A phenylalanine in a surface loop, followed by two glycines, marks this site on DsbA from Pseudomonas aeruginosa, the enzyme that introduces disulfide bonds into periplasmic proteins. The binder is a minibinder of 71 residues. All structures and effects on binding described here come from a structure prediction model, not from experiments.

Target sequence: DDYTAGKEYVELSSPVPVSQPGKIEVVELFWYGCPHCYAFEPTIVPWSEKLPADVHFVRLPALFGGIWNVHGQMFLTLESMGVEHDVHNAVFEAIHKEHKKLATPEEMADFLAGKGVDKEKFLSTYNSFAIKGQMEKAKKLAMAYQVTGVPTMVVNGKYRFDIGSAGGPEETLKLADYLIEKERAAAKK

Starting binder sequence: NGPWPYELNLAQADAVKEALDELKFEIIERDDEWNFLRVHKYLPSDPGRKIIVVLVVDPDHGEASLIIFLQ

Structure prediction before any mutation:
Amino acid sequence: DDYTAGKEYVELSSPVPVSQPGKIEVVELFWYGCPHCYAFEPTIVPWSEKLPADVHFVRLPALFGGIWNVHGQMFLTLESMGVEHDVHNAVFEAIHKEHKKLATPEEMADFLAGKGVDKEKFLSTYNSFAIKGQMEKAKKLAMAYQVTGVPTMVVNGKYRFDIGSAGGPEETLKLADYLIEKERAAAKK
Amino acid sequence: NGPWPYELNLAQADAVKEALDELKFEIIERDDEWNFLRVHKYLPSDPGRKIIVVLVVDPDHGEASLIIFLQ
């Protein structure tokens, strides 16, 4: 239960403002194509669904170039349309179980249409200036968090950690719970 | 302080791979299915700090992306 800054997690020297002031923000940096992210899903999804109302859980795509950016744009598009939660698992399974690349917007739109996502709206949103702006914001956030791999967790824009530093998938979420409580206690002073 | 991704062609990506090998960077992660490489090397002058390099190759479009981190 006792964690050390610089061991299990890194305290960022320049805290990053959260998106909803007044809530404790937990960010998961991820990539749909990452096997470690896929393996983390059975652990992090149930945890995220049980978070109390004062915690805001956010996924952020890691945009390291190439296919990472293509899949990240799909994520941001689905989030913008309000449907990412509904198809989140299906996208992961398409890539890891069905071995689909989902490497072009047309391939994505065809797959997602089978999951109830309007194809023309997906394509127009995917190609919009609004999504390009969100891509740039995601790149800047990942740089500010100093993220170099996925999955990576960031609590309240202050504490960054990953499965390796935390000692395993469940240990990662125990560390997240500890940091959430640390930030909750600090906010009550 | 955070690096911007550098856009590369395939020849430049190959040159980077050779340079990383010659400089003895250690592999953190390699994925041949998705064509990316993540490597690191600790600084000789500051052993608590390291250089991390992420190289993502898109062979279908003849492109690559390179990100260099100092941590």

That phenylalanine is target Phe64. Each variant is compared with the working design, meaning the best binder so far, and substitutions are always in the binder. The starting sequence has no reliable predicted placement on DsbA.

## Variant 1: Phe69Tyr

Phe69Tyr adds a hydroxyl to a ring on the binder's fifth strand, where no contacts can yet be assigned. Computed binding goes down. The binder still has no dependable placement, so contacts cannot explain the drop, and the starting sequence stays.

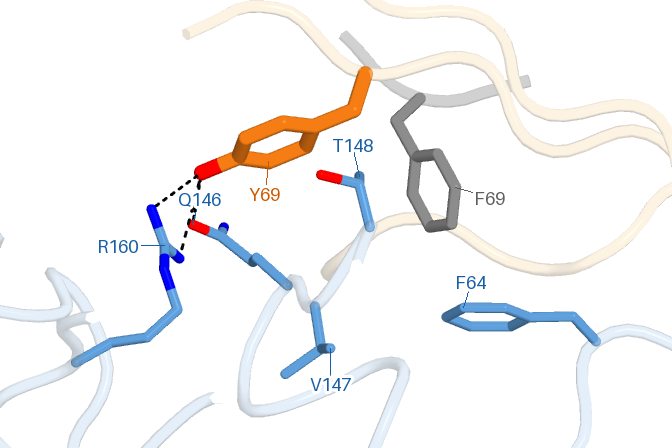
Phe69Tyr with target Phe64, Gln146, Val147, Thr148 and Arg160, showing the old side chain in gray, the new one in orange and target residues in blue. Only one of the repeated predictions is pictured each time, with dashes for its possible hydrogen bonds; a bond that most other predictions lack is treated as absent in the text.

## Variant 2: Trp34Met

Trp34Met exchanges a loop tryptophan, with no established partner, for a flexible side chain. Computed binding is about the same. The placement remains uncertain, and Trp34 is retained.

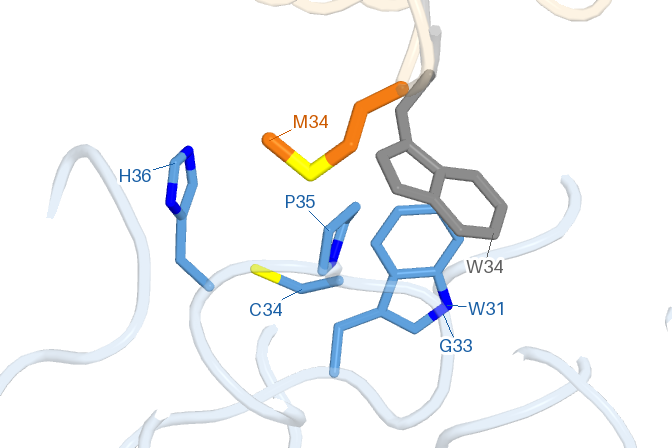
Trp34Met near target Trp31, Pro35 and His36, with the old binder laid onto the new pose.

## Variant 3: Ser65His + Phe69Tyr

Ser65His + Phe69Tyr alters two fifth-strand residues, neither with assignable contacts. The pair is computed to be unfavorable. No trustworthy complex emerges to suggest why, and neither substitution is kept.

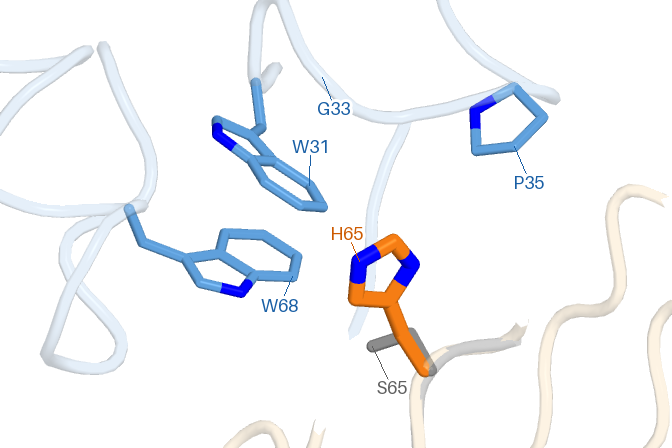
Ser65His near target Trp31, Gly33, Pro35 and Trp68, with the old binder overlaid on the new pose.

## Variant 4: Ile67Arg + Phe69Tyr

Ile67Arg + Phe69Tyr replaces two hydrophobic residues on the same strand, again without known partners. Computed binding goes up sharply, and this becomes the working design.

The binder now has a defined placement. Its Arg67 lies against target Phe64 and hydrogen bonds to the backbone of Leu63 and Phe64. Binder Tyr69 rests on target Thr148 and hydrogen bonds to the Val147 backbone. Only the arginine separates this from variant 1, so it appears decisive, probably because its guanidinium group can reach exposed carbonyls in the loop.

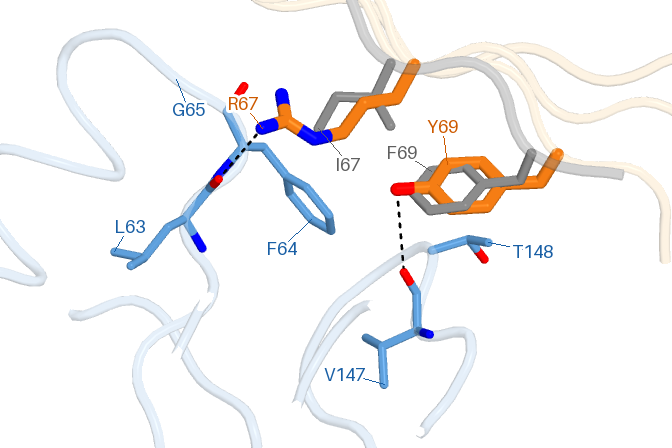
Ile67Arg and Phe69Tyr with target Leu63, Phe64, Gly65, Val147 and Thr148.

## Variant 5: Arg67Met

Arg67Met changes the residue that meets target Phe64 and bonds to the Leu63 and Phe64 backbone. Computed binding falls steeply, and the defined placement is lost. Methionine is long but its side chain donates no hydrogen bonds, which suggests that packing alone is insufficient here. Arg67 stays.

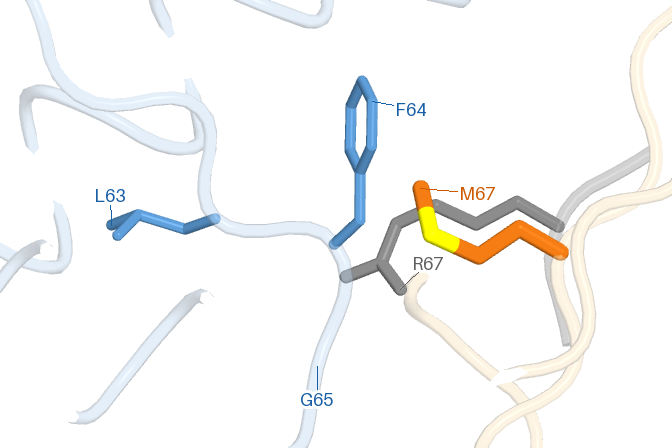
Arg67Met beside target Leu63, Phe64 and Gly65.

## Variant 6: His40Glu + Val56Gln

In His40Glu + Val56Gln, the third-strand histidine has no lasting target contact, while the fourth-strand valine sits against target Phe64, Gly65 and Trp68. The pair is computed to be strongly unfavorable and is dropped. The binder can no longer be placed reliably. A polar amide may be poorly suited to that aromatic patch, although this variant does not separate the two substitutions.

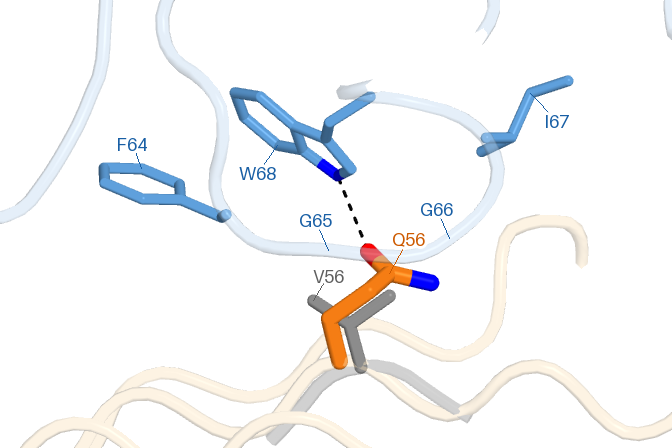
Val56Gln with target Phe64, Gly65, Gly66, Ile67 and Trp68.

## Variant 7: Pro5Ala

Pro5Ala replaces a first-strand proline that makes no consistent contact with DsbA. Computed binding goes up, and Ala5 joins the working design.

The alanine makes no consistent contact either. Elsewhere, binder Pro3 now meets target Met143, and binder Glu33 loses its salt bridge to target Lys101. The benefit seems indirect: removing proline may relax the strand and let the N-terminus settle against the target.

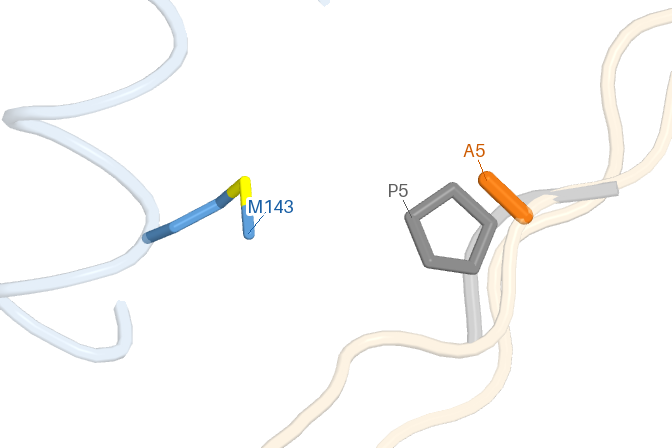
Pro5Ala with target Met143.

## Variant 8: Ser65Phe + Tyr69Phe

Ser65Phe + Tyr69Phe replaces a serine that only grazes target Phe64, Gly65 and Gly66, and a tyrosine resting on target Thr148. Computed binding hardly moves, so the working design stands.

Binder Phe65 contacts target Gly65, which binder Val56 leaves, and binder Phe69 lies along target Gln146, Val147 and Thr148. The Glu33 salt bridge returns, and binder Asp58 reaches target Gly66. These contacts bring no net gain. The tyrosine hydroxyl may be dispensable, unless the two substitutions offset each other.

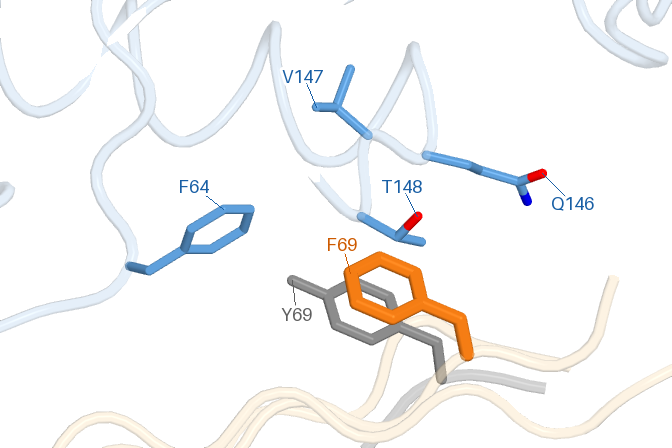
Tyr69Phe with target Phe64, Gln146, Val147 and Thr148.

## Variant 9: Ala5Ile + Pro59Tyr + Ser65His

Ala5Ile + Pro59Tyr + Ser65His changes two residues without stable target contacts, plus the serine that skims the Phe64 loop. The combination is computed to be favorable, and all three are carried forward.

Binder His65 lies on target Gly65, which binder Val56 no longer touches, and hydrogen bonds to the Gly66 backbone. Ile5 and Tyr59 find no regular partners. The new bond is a plausible cause, but no substitution is isolated. His65 also appears in the unfavorable variant 3, so any benefit may require Arg67 to position the strand.

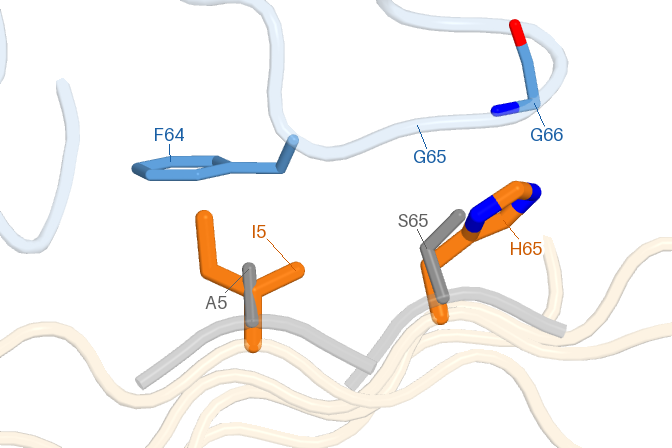
Ser65His and Ala5Ile with target Phe64, Gly65 and Gly66.

## Variant 10: Trp34Val

Trp34Val shrinks a loop residue that now nestles among target Trp31, Ile67, His71 and Lys101. Computed binding goes down, and the tryptophan stays.

Valine reaches only target Trp31 and Pro35. Nearby, binder Phe36 shifts from target Trp31 to Phe64, binder Arg38 moves from target Gly149 to Thr148, and binder Val54 loses Phe64. Valine is probably too small to span the surface that the indole covers. The indifference to methionine in variant 2 may reflect the lack of a settled interface at that stage.

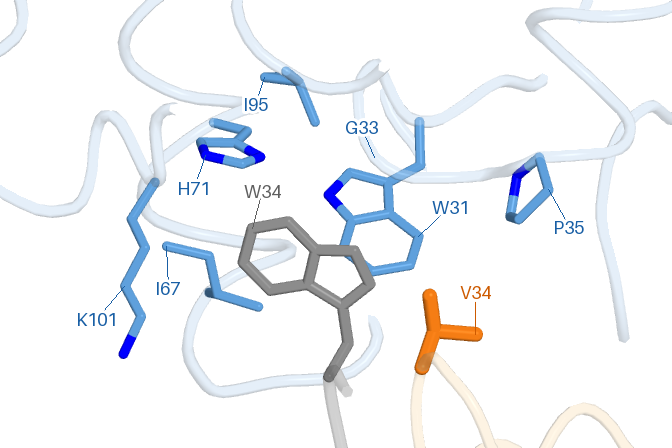
Trp34Val among target Trp31, Pro35, Ile67, His71 and Lys101.

## Variant 11: Glu29Thr + Gln71Trp

Glu29Thr + Gln71Trp removes a glutamate that brushes target His36 and a terminal glutamine that hydrogen bonds to the target Gln146 backbone. A large fall in computed binding follows, and both are discarded.

Thr29 has no persistent contact, while Trp71 leans on target Thr148 and Arg160 without the backbone bond. Binder Arg38 gains hydrogen bonds to Thr148, but binder His65 loses its bond to target Gly66. The bulky indole may displace the fifth strand, though a contribution from Glu29Thr cannot be excluded.

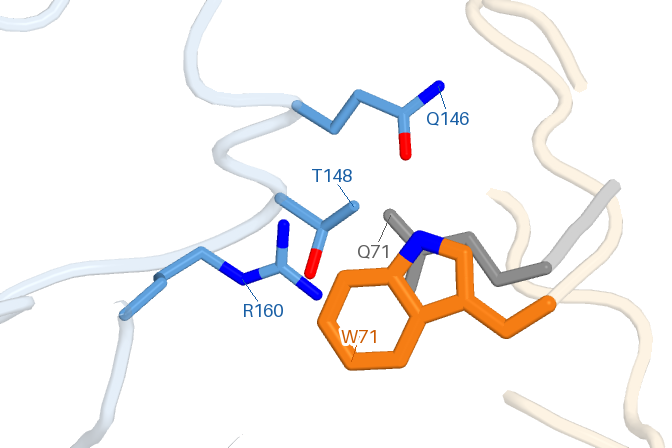
Gln71Trp with target Gln146, Thr148 and Arg160.

## Variant 12: Lys24Glu + Leu70Ile

Lys24Glu + Leu70Ile reverses a loop charge and reshapes a fifth-strand side chain, neither in regular contact with DsbA. Computed binding is essentially unchanged, and the pair is not adopted. Both new residues also stay off the target, which likely explains the result. Binder Tyr69 regains its bond to the target Val147 backbone without evident benefit.

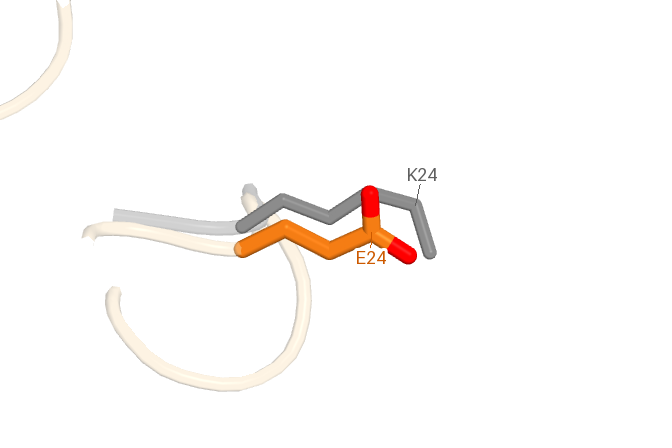
Lys24Glu, with no target residue near enough to be drawn.

## Variant 13: Ala15Glu + Lys17Leu + His40Glu

Ala15Glu + Lys17Leu + His40Glu alters two helix positions and one on the third strand, all without lasting target contacts. Computed binding stays roughly level, leaving the working design as it is.

None of the new residues engages DsbA. Binder Tyr69 again bonds to target Val147, and binder Arg38 leaves target Gly149. Because Glu40 is tolerated here, Val56Gln becomes the likelier cause of the loss in variant 6.

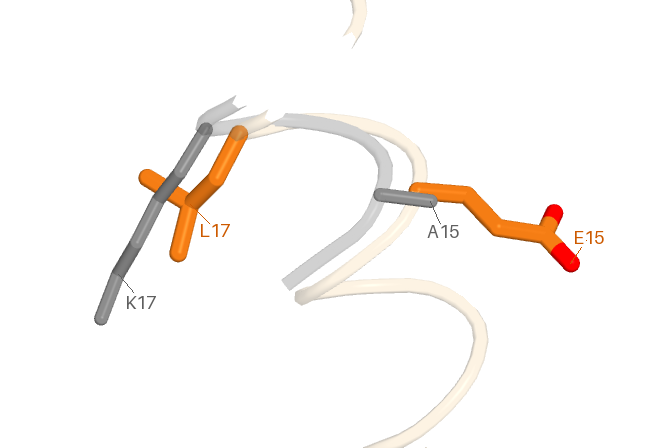
Ala15Glu and Lys17Leu, with no target residue within drawing range.

## Variant 14: Glu33Trp + Arg67Leu + Tyr69Thr

Glu33Trp + Arg67Leu + Tyr69Thr replaces a glutamate in marginal contact with target Lys101, the arginine bonded to target Leu63 and Phe64, and the tyrosine on target Thr148. The set is computed to be highly unfavorable and is rejected. No reliable placement survives. Losing the arginine could be enough, as in variant 5, but the other substitutions may contribute.

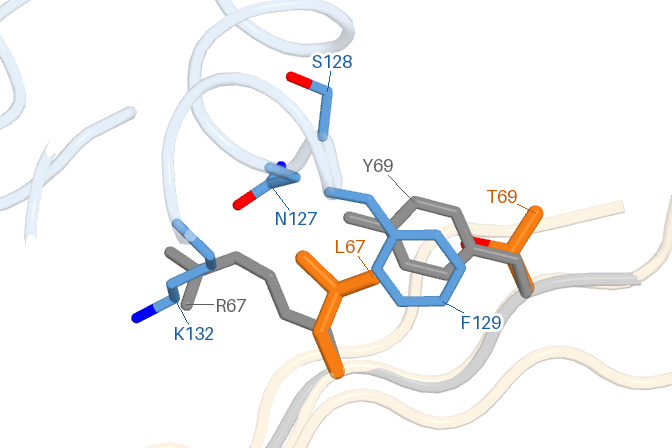
Arg67Leu and Tyr69Thr near target Asn127, Ser128, Phe129 and Lys132, with the old binder superimposed on the new pose.

## The resulting design

The best design overall is variant 9, which differs from the start by Pro5Ile + Pro59Tyr + Ser65His + Ile67Arg + Phe69Tyr. Its computed binding is far above that of the start, and its interface is predicted with confidence.

Final binder sequence: NGPWIYELNLAQADAVKEALDELKFEIIERDDEWNFLRVHKYLPSDPGRKIIVVLVVDYDHGEAHLRIYLQ

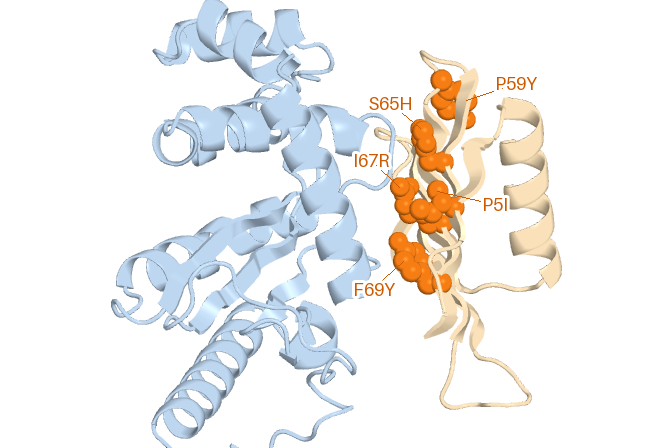
The whole final complex, with the target in pale blue, the binder in pale orange and side chains that differ from the start as orange spheres.

## What the target wants

The predictions favor a binder strand whose side chains hydrogen bond to the backbone of DsbA's loops. Arginine at binder position 67, engaging target Leu63 and Phe64, has the strongest support. Binder His65 and Gln71 bond to target Gly66 and Gln146 respectively, though their evidence comes from combined substitutions. At position 69, either tyrosine or phenylalanine appears able to cover target Thr148.

Beside these bonds, the predictions favor hydrophobic packing: a large aromatic at binder position 34 against target Trp31, Ile67 and His71, and probably a compact nonpolar residue at 56 against target Phe64 and Trp68. Binder Phe36, Ile52 and Val54 extend this surface but are untested. Position 5 does better without proline.

The changes to avoid, according to the predictions, are an aliphatic or methionine side chain at 67 and a small one at 34, and less certainly a polar residue at 56 or a bulky one at 71. The charge changes tried away from the interface in variants 12 and 13 leave computed binding about where it is.